# Side-chain swaps in a nanobody against ferrous iron transport protein A

The target is ferrous iron transport protein A from Rhodococcus sp. D2-41: MNLPRRRGGTGLAAAQVGVLVRLGAVEVDGTERLRLAEFGLRPGAVVTVLSHTAGGGRLVGFGANRIVLDRRTAGRLTVEGVA

The starting nanobody, numbered sequentially rather than by an antibody scheme: QVQLVETGGGLVQTGGSLRLSCKASGRSFSNYAMGWFRQAPGKERDFVAKISSSGGSTTYADSVKGRFTISRDNASNMVYLLMNNLKPEDTAVYYCAAILEFGDGPFTASLMQYWGQGTQVTVSS

A model of the two together, with the target as the first chain:
């Protein structure tokens, strides 16, 4: 299933608030990718954008955790579909 | 889960100095943006200072810039706020706060996932 790539960029930055999505490729540098993976933010993870933050970032929920991703990072966490 | 405990508050004269400490318990401390907020009676919690998870980026409220220094020691799970040249308007309860953060982003009270209990700082004339 293809998510529309609209409104505010690519990847997770384009996901609708409140919709469960499945992550695809995490297109950040290897150090950042390993750090995200420590919290379970890796391909196949199910996450939800909880809100937009100032500067175009996203507050993202996954399990019992939430994380603030800046605009660049949120755009580089690709989305493979609705979970 | 992360628990945050502040220490180092107290009474100090105008022009004096204090160092606040925040001990974090829990795993993965090095992945949290950490910072300090303060709340004077009858006011909202105001941003004071932020330090990135790596310790390489710091941000300060305009009212404290040049006087306060935030630092962290990931080996001991500590965050510090060195407060110099204190003024009566710095009087407040100071709270340590944390959120997982990747990249540069806002550091506002509404975004924080974890809070300490607060420590009182009183600056006398």
């Amino acid at each position: 299933m293809n998510l529309p790539r609209r409104r505010g960029g690519t990847g997770l930055a384009a996901a609708q608030v409140g919709v469960l999505v499945r992550l695809g490729a995490v297109e950040v540098d290897g150090t950042e990718r390993l750090r995200l993976a420590e919290f379970g933010l890796r391909p196949g993870a199910v996450v939800t954008v909880l809100s937009h933050t100032a500067g175009g970032g996203r507050l993202v929920g996954f399990g019992a955790n939430r994380i603030v991703l800046d605009r660049r990072t949120a755009g580089r966490l690709t989305v493979e579909g609705v979970a | 889960q992360v628990q945050l405990v502040e220490t180092g508050g107290g009474l100090v004269q105008t022009g004096g100095s204090l160092r606040l400490s925040c001990k974090a318990s829990g795993r993965s401390f090095s992945n949290y943006a950490m910072g300090w907020f303060r709340q004077a009676p009858g006011k909202e919690r105001d941003f004071v200072a932020k330090i990135s998870s790596s310790g390489g980026s710091t941000t300060y409220a305009d009212s404290v810039k040049g006087r306060f220094t935030i630092s962290r020691d990931n080996a001991s799970n500590m965050v510090y706020l060195l407060m110099n040249n204190l003024k009566p308007e710095d009087t407040a309860v100071y709270y340590c706060a944390a959120i997982l953060e990747f990249g540069d982003g806002p550091f506002t009270a509404s975004l924080m996932q974890y809070w300490g209990q607060g420590t009182q700082v009183t600056v006398s004339s």

Every structure and every effect on binding described here is a computer prediction, not a measurement.

## Leu100 to Pro

What happens when Leu100, in the binder's CDR3 loop, becomes Pro?

The swap is expected to hurt, so the starting design remains the parent, the running best on which each trial builds. Leu100 rests against the target's Phe39 and Ile67, and its backbone hydrogen-bonds with that of target Val68. The variant has no reliable docking position, perhaps because proline lacks the amide hydrogen used in backbone pairing.

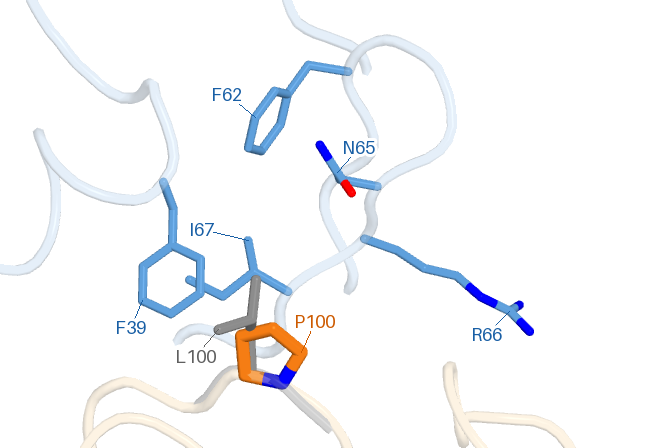
Leu100 to Pro near target Phe39 and Ile67, with the old side chain gray, the new one orange and target residues blue. In every panel, a dashed line is a polar contact in that particular model; some don't hold up in repeat predictions, and the text doesn't count them.

## Pro106 to Leu

How does the binder fare with Leu in place of Pro106 in CDR3?

The predicted effect is strongly negative. Pro106 lies against the target's Thr53 and Ala54, and with leucine the complex cannot be placed with confidence. Proline's ring restricts the backbone, so it may hold the loop in a shape that a larger, more flexible residue cannot maintain.

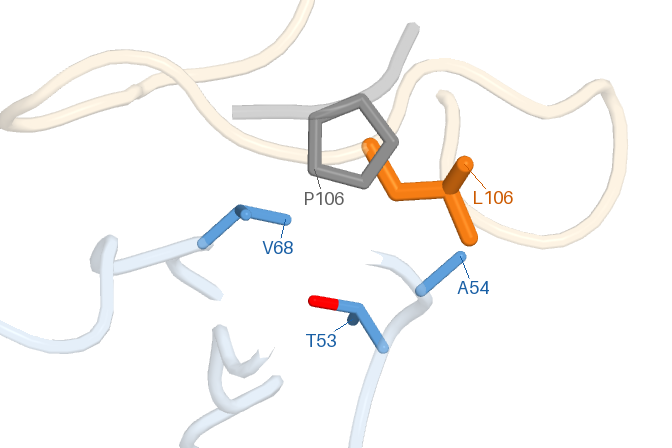
Pro106 to Leu, with target Thr53, Ala54 and Val68.

## Phe102 to Lys

What does swapping Phe102 to Lys in CDR3 do?

It is expected to hurt badly. Phe102 nestles among the target's Arg35, Leu36, Ile67 and Leu69, while its backbone pairs with target Val68 and Asp70. No dependable binding arrangement emerges for lysine. A positive charge probably sits poorly among these mostly oily side chains, especially with an arginine nearby.

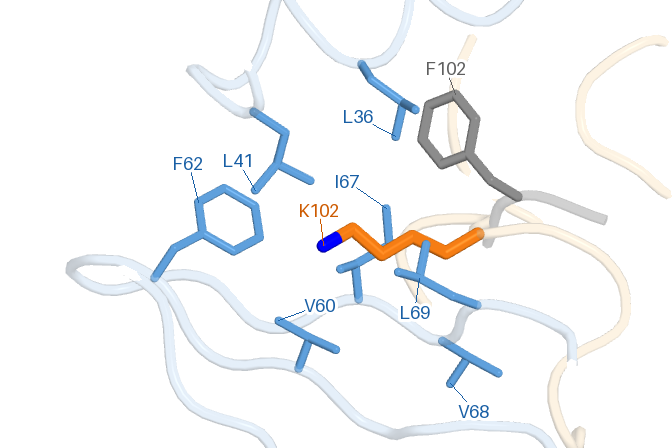
Phe102 to Lys, with the variant laid onto the earlier design's pose, near target Leu36, Ile67 and Leu69.

## Ile99 to Glu

What follows from changing Ile99 to Glu in CDR3?

A large negative effect is predicted. Ile99 leans on the target's Arg66, so an acid might seem a natural partner, yet the variant's placement is too uncertain to show any salt bridge. One possibility is that the charge becomes partly buried without meeting the arginine's charged tip.

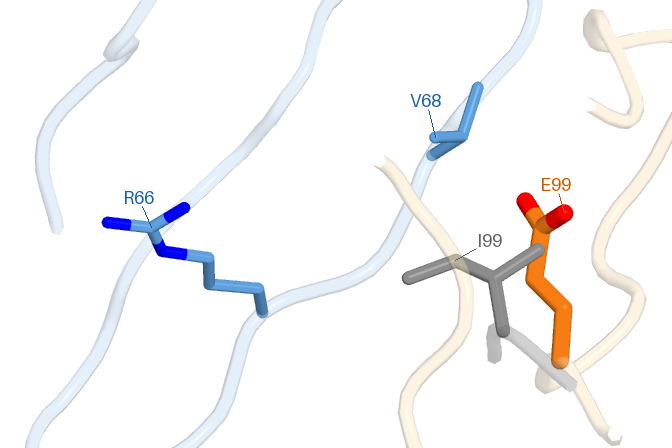
Ile99 to Glu, with target Arg66 and Val68.

## Glu101 to Pro

How does Glu101 to Pro, also in CDR3, turn out?

This swap is expected to hurt a great deal. Glu101 only grazes the target's Arg35, Ile67 and Val68, but it lies between binder residues 100 and 102, which both pair with the target's backbone. The variant finds no convincing fit, plausibly because proline distorts that short paired stretch.

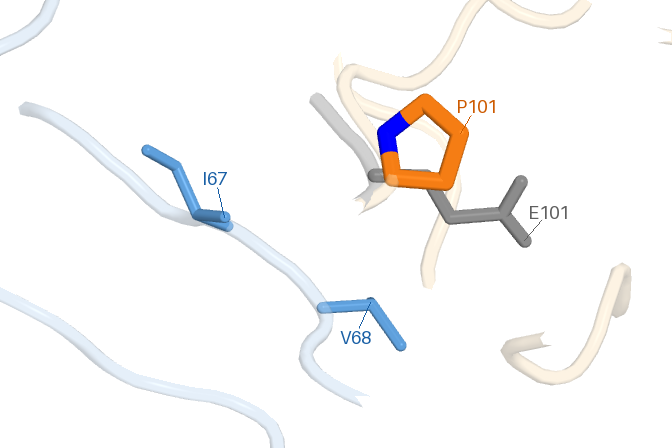
Glu101 to Pro, with target Ile67 and Val68.

## Glu101 to Trp

What about Glu101 to Trp?

The predicted effect is positive, and this variant becomes the parent. Where glutamate only skims the surface, tryptophan settles against the target's Val68. Its broad ring probably covers that nonpolar side chain better than a charged group can. The gain comes even though binder Pro106 loses contact with target Thr53.

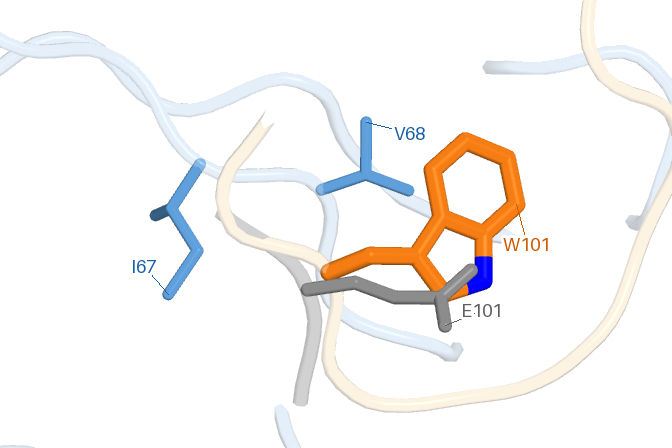
Glu101 to Trp, with target Ile67 and Val68.

## Leu100 to Val

With Trp101 in place, what does Leu100 to Val do?

It is expected to make little difference, and the parent keeps leucine. Valine preserves the contacts with the target's Phe39 and Ile67 and the backbone pairing with target Val68, which suggests that a smaller hydrocarbon side chain is enough here. Binder Ser53 loses its hydrogen bond to target Arg35 without evident cost.

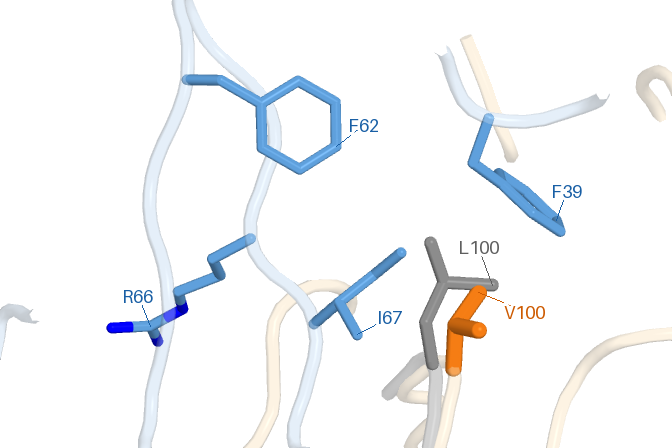
Leu100 to Val, with target Phe39, Phe62 and Ile67.

## Asn31 to Asp

How does the binder respond to Asn31 to Asp in CDR1?

The swap is expected to hurt. In the parent, Asn31 hydrogen-bonds to the target's Arg35 and touches its Phe39. Aspartate keeps the Phe39 contact but loses the hydrogen bond and brings a negative charge close to target Glu38. Repulsion between the acids is the likely cost.

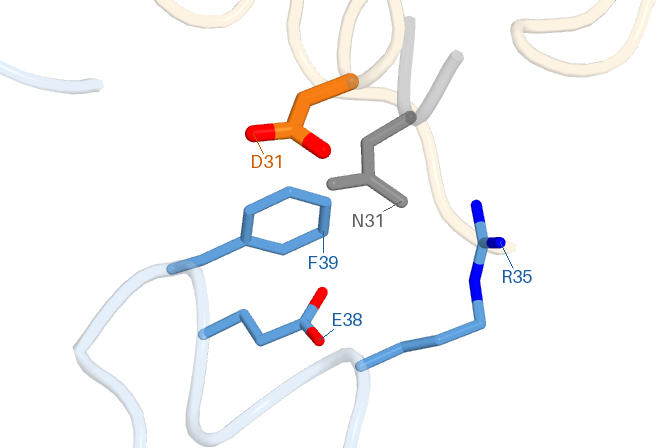
Asn31 to Asp, with target Arg35, Glu38 and Phe39.

## Asn31 to Ser

And Asn31 to Ser?

The predicted effect is about neutral, so asparagine stays. Serine also gives up the hydrogen bond to the target's Arg35 and still touches target Phe39, but it carries no charge. That bond therefore seems dispensable, which strengthens the inference that aspartate suffers from its charge.

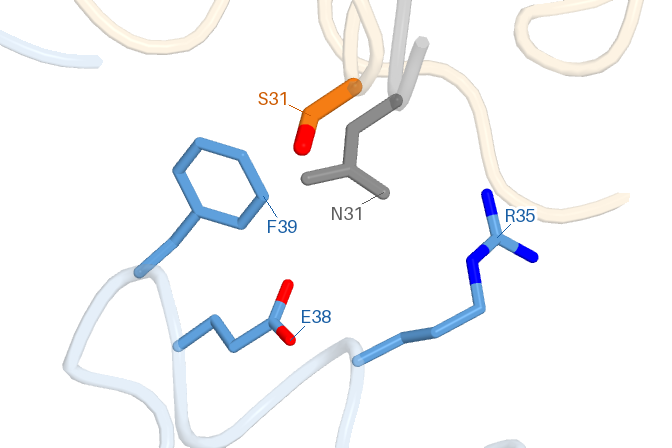
Asn31 to Ser, with target Arg35, Glu38 and Phe39.

## Phe102 to Asn

What is the effect of Phe102 to Asn?

A steep loss is predicted, and the variant has no trustworthy bound position. Asparagine replaces the ring lying against the target's Leu36, Ile67 and Leu69 with a short polar amide. Taken with the lysine trial, this suggests that the patch needs a nonpolar partner, and that being uncharged is not enough.

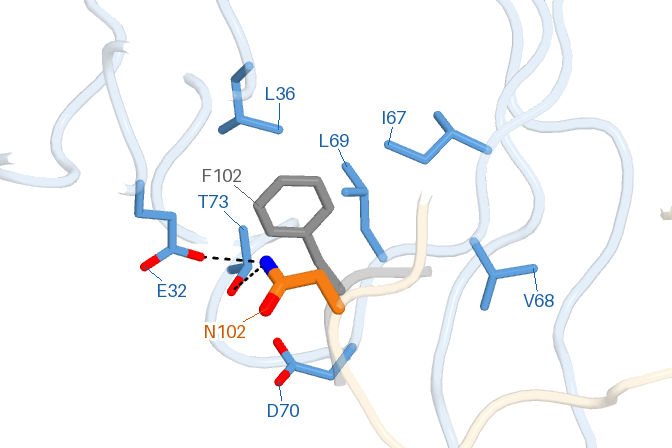
Phe102 to Asn, with target Leu36, Ile67, Leu69 and Thr73.

## Phe102 to Ile

Where does Phe102 to Ile lead?

It is expected to help, and Ile102 joins Trp101 in the parent. Isoleucine retains the contacts with the target's Leu36, Ile67 and Leu69, along with the backbone hydrogen bonds to Val68 and Asp70. It trades target Arg35 for Thr73. A compact, branched side chain may fit this patch more closely than a flat ring.

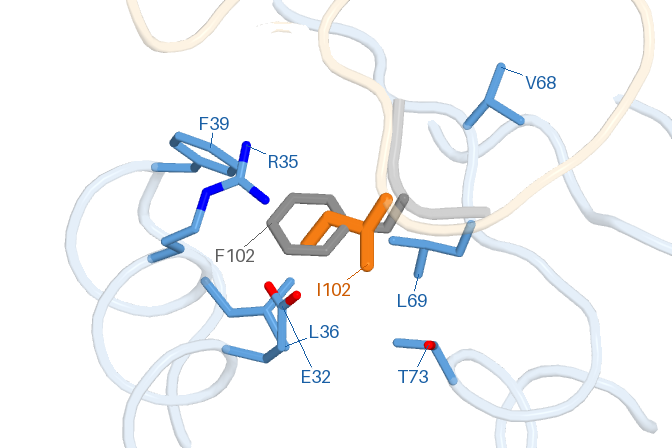
Phe102 to Ile, with target Arg35, Leu36, Leu69 and Thr73.

## Thr108 to Glu

What comes of Thr108 to Glu in CDR3?

Here the predicted effect is positive, and the swap is carried forward. Threonine has no lasting contact with the target, whereas glutamate lies against target Ala54 and hydrogen-bonds to its backbone. The longer side chain seems to bridge a gap, adding an attachment point on this loop of the target.

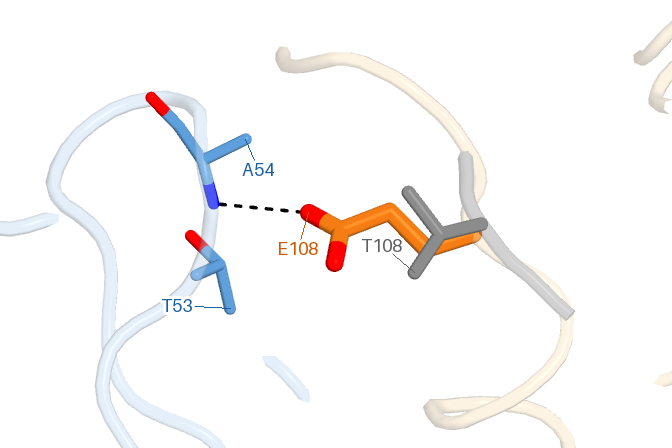
Thr108 to Glu, with target Thr53 and Ala54.

## Leu100 to Thr

How does Leu100 to Thr compare with the new parent?

It is expected to hurt severely. Leucine's contacts with the target's Phe39 and Ile67 give way to a complex too uncertain to interpret. Threonine is close in shape to valine, which an earlier parent tolerates, but has a hydroxyl in place of a methyl. Polarity is thus a likelier problem than size.

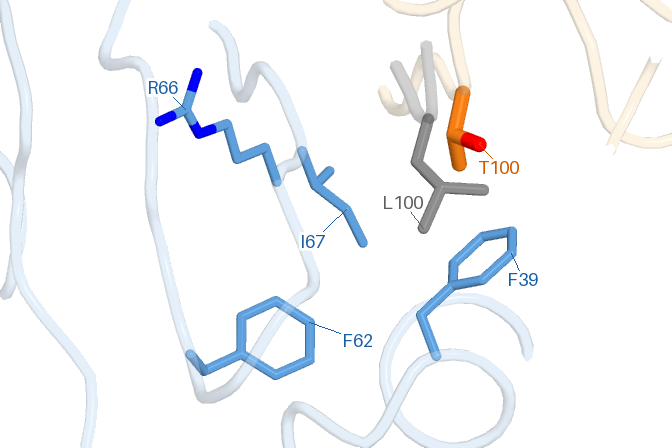
Leu100 to Thr, with target Phe39, Phe62 and Ile67.

## Gln113 to Trp

What happens if Gln113 in CDR3 becomes Trp?

The predicted effect is sharply negative. Gln113 hydrogen-bonds to the backbone of the target's Ala64 and Arg66 and lies against Asn65 and Arg66. Tryptophan keeps only the side-on contact with Arg66. Binder Ile99, Pro106 and Val68's neighbor Leu111 also lose contacts with the target. The bulky ring apparently cannot replace the amide's bonds and may unsettle the loop more widely.

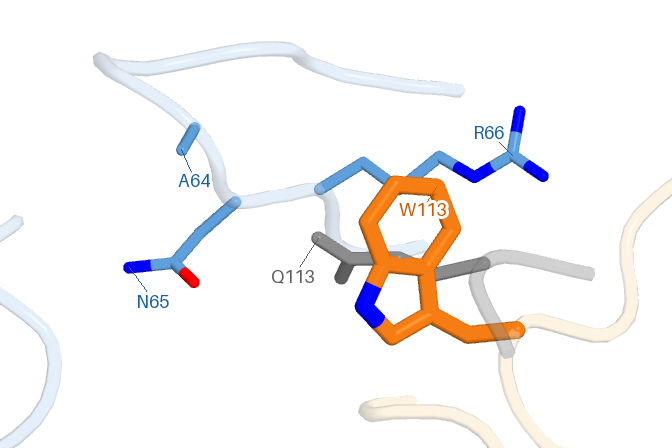
Gln113 to Trp, with target Ala64, Asn65 and Arg66.

## Ile102 to Leu

What does Ile102 to Leu change?

This swap is expected to hurt. In the parent, Ile102 touches the target's Leu36, Phe39, Ile67, Leu69 and Thr73. Leucine keeps the backbone pairing and picks up target Glu32, but loses Phe39, Ile67 and Thr73. The residues are isomers, so the difference probably comes from shape: isoleucine's branch nearer the backbone seems to fill the site better.

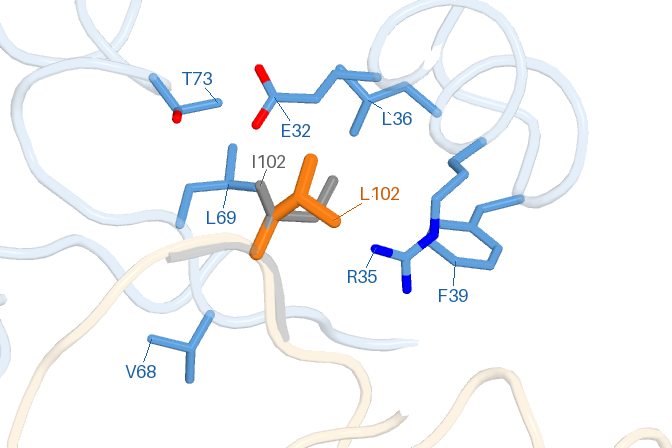
Ile102 to Leu, with target Glu32, Leu36, Phe39, Leu69 and Thr73.

## Ile99 to Gln

How does Ile99 to Gln fare?

Essentially no change is predicted, and the parent retains isoleucine. Instead of leaning on the target's Arg66, glutamine hydrogen-bonds to its backbone and touches target Val68. Meanwhile, binder Gln113 loses its bond to target Ala64, and binder Asp104 comes near the like-charged target Asp70. Gains and losses may cancel. Tolerance of this amide points to charge as glutamate's problem here.

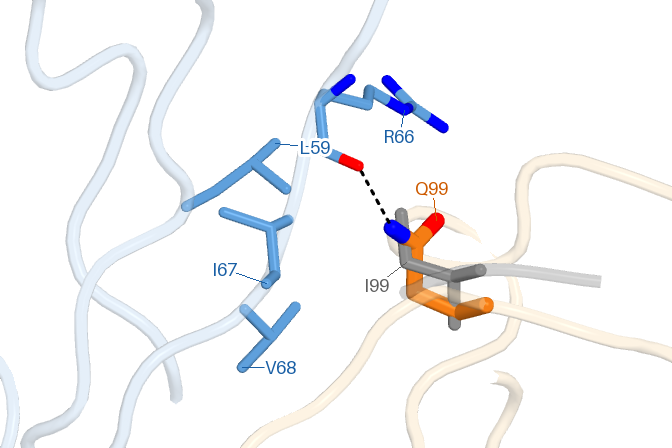
Ile99 to Gln, with target Leu59, Arg66 and Val68.

## Tyr114 to Pro

What results from Tyr114 to Pro in CDR3?

The swap is expected to hurt substantially. Tyrosine only brushes the target's Asn65 and proline makes no persistent contact, so direct contacts explain little. However, binder Ile99 shifts from target Arg66 to Val68, binder Leu111 leaves that valine, and binder Gln113 loses its bond to target Ala64. Proline probably reshapes the base of the loop.

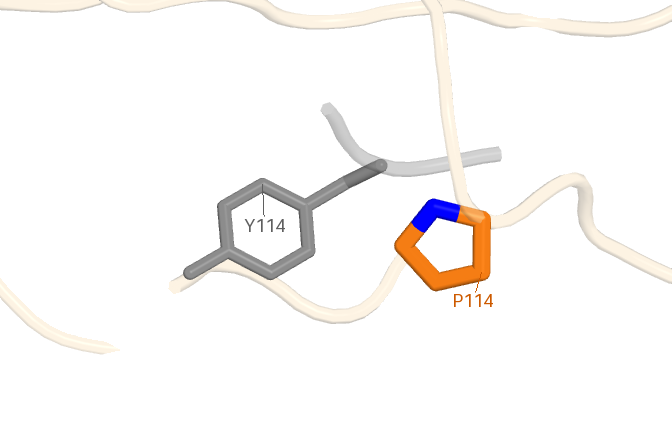
Tyr114 to Pro, with the old binder laid onto the new pose and no target residue close enough to be drawn.

## Trp101 to Val

What does the swap Trp101 to Val bring?

Its predicted effect is negative. Valine still touches the target's Val68 and adds a backbone hydrogen bond to target Arg35, while binder Asn31 gains a bond to target Glu38. But binder Pro106 moves from target Gly55 to Thr53, and binder Glu108 loses its bond to target Ala54. The larger ring may cover Val68 better and help position the rest of CDR3.

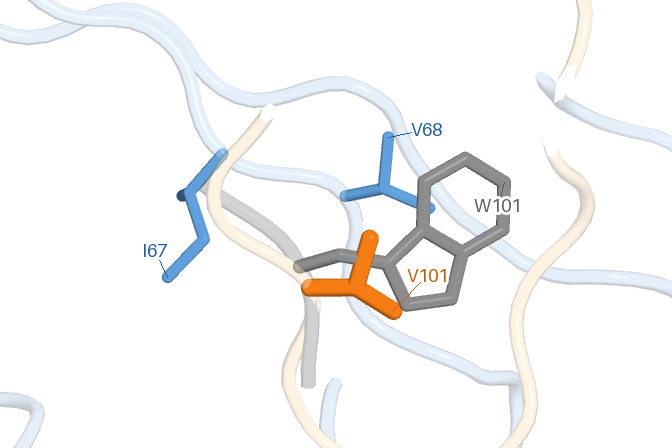
Trp101 to Val, with target Ile67 and Val68.

## Leu111 to Val

How does Leu111 to Val in CDR3 turn out?

It is expected to help, and the variant becomes the parent. Valine keeps leucine's contacts with the target's Leu59 and Val68 but gives up target Thr53, which binder Glu108 now touches. The shorter side chain may leave room for the glutamate to settle in. The gain comes despite binder Asp104 approaching the like-charged target Asp70.

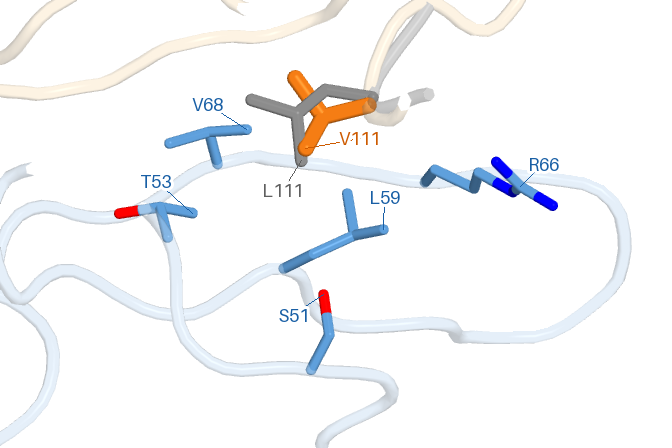
Leu111 to Val, with target Thr53, Leu59 and Val68.

## The combined swaps

Which design comes out best overall?

It carries Glu101 to Trp, Phe102 to Ile, Thr108 to Glu and Leu111 to Val. Together they have a large positive predicted effect relative to the start, and the interface is modelled with confidence.

Its sequence is: QVQLVETGGGLVQTGGSLRLSCKASGRSFSNYAMGWFRQAPGKERDFVAKISSSGGSTTYADSVKGRFTISRDNASNMVYLLMNNLKPEDTAVYYCAAILWIGDGPFEASVMQYWGQGTQVTVSS

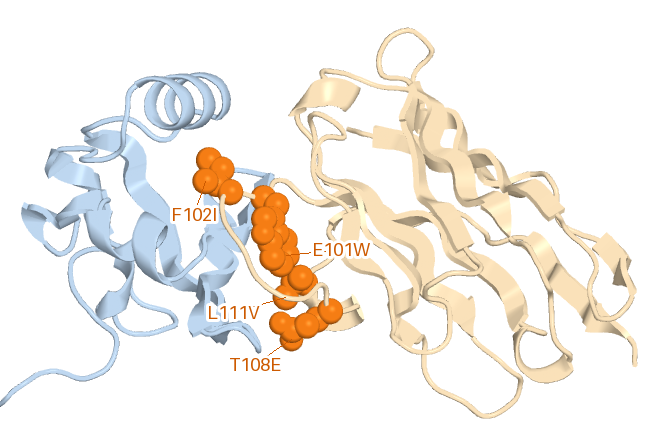
The whole final complex, with the target pale blue, the binder pale orange and the side chains that differ from the start as orange spheres.

## What the target wants

What do the predictions favor in a binder?

They favor a CDR3 whose residues 100 and 102 pair with the target's backbone at Val68 and Asp70 and present nonpolar side chains. Leu or Val suits binder position 100, against target Phe39 and Ile67. Ile does best among the residues tried at 102, beside target Leu36, Leu69 and Thr73. Between them, the large Trp101 is preferred against target Val68.

Further along the binder's loop, the predictions favor Pro106 and Glu108 by target Ala54, a compact Val111 against target Leu59 and Val68, and Gln113 bonding to the target's backbone at Ala64 and Arg66. Binder position 99 accepts uncharged Ile or Gln, and position 31 accepts Asn or Ser.

They disfavor polar side chains at binder positions 100 and 102, acids at 31 and 99, Leu at 106, a bulky ring at 113, and proline at 100, 101 or 114. Even positions with little direct contact can be sensitive, probably because they shape the loop that carries the interface.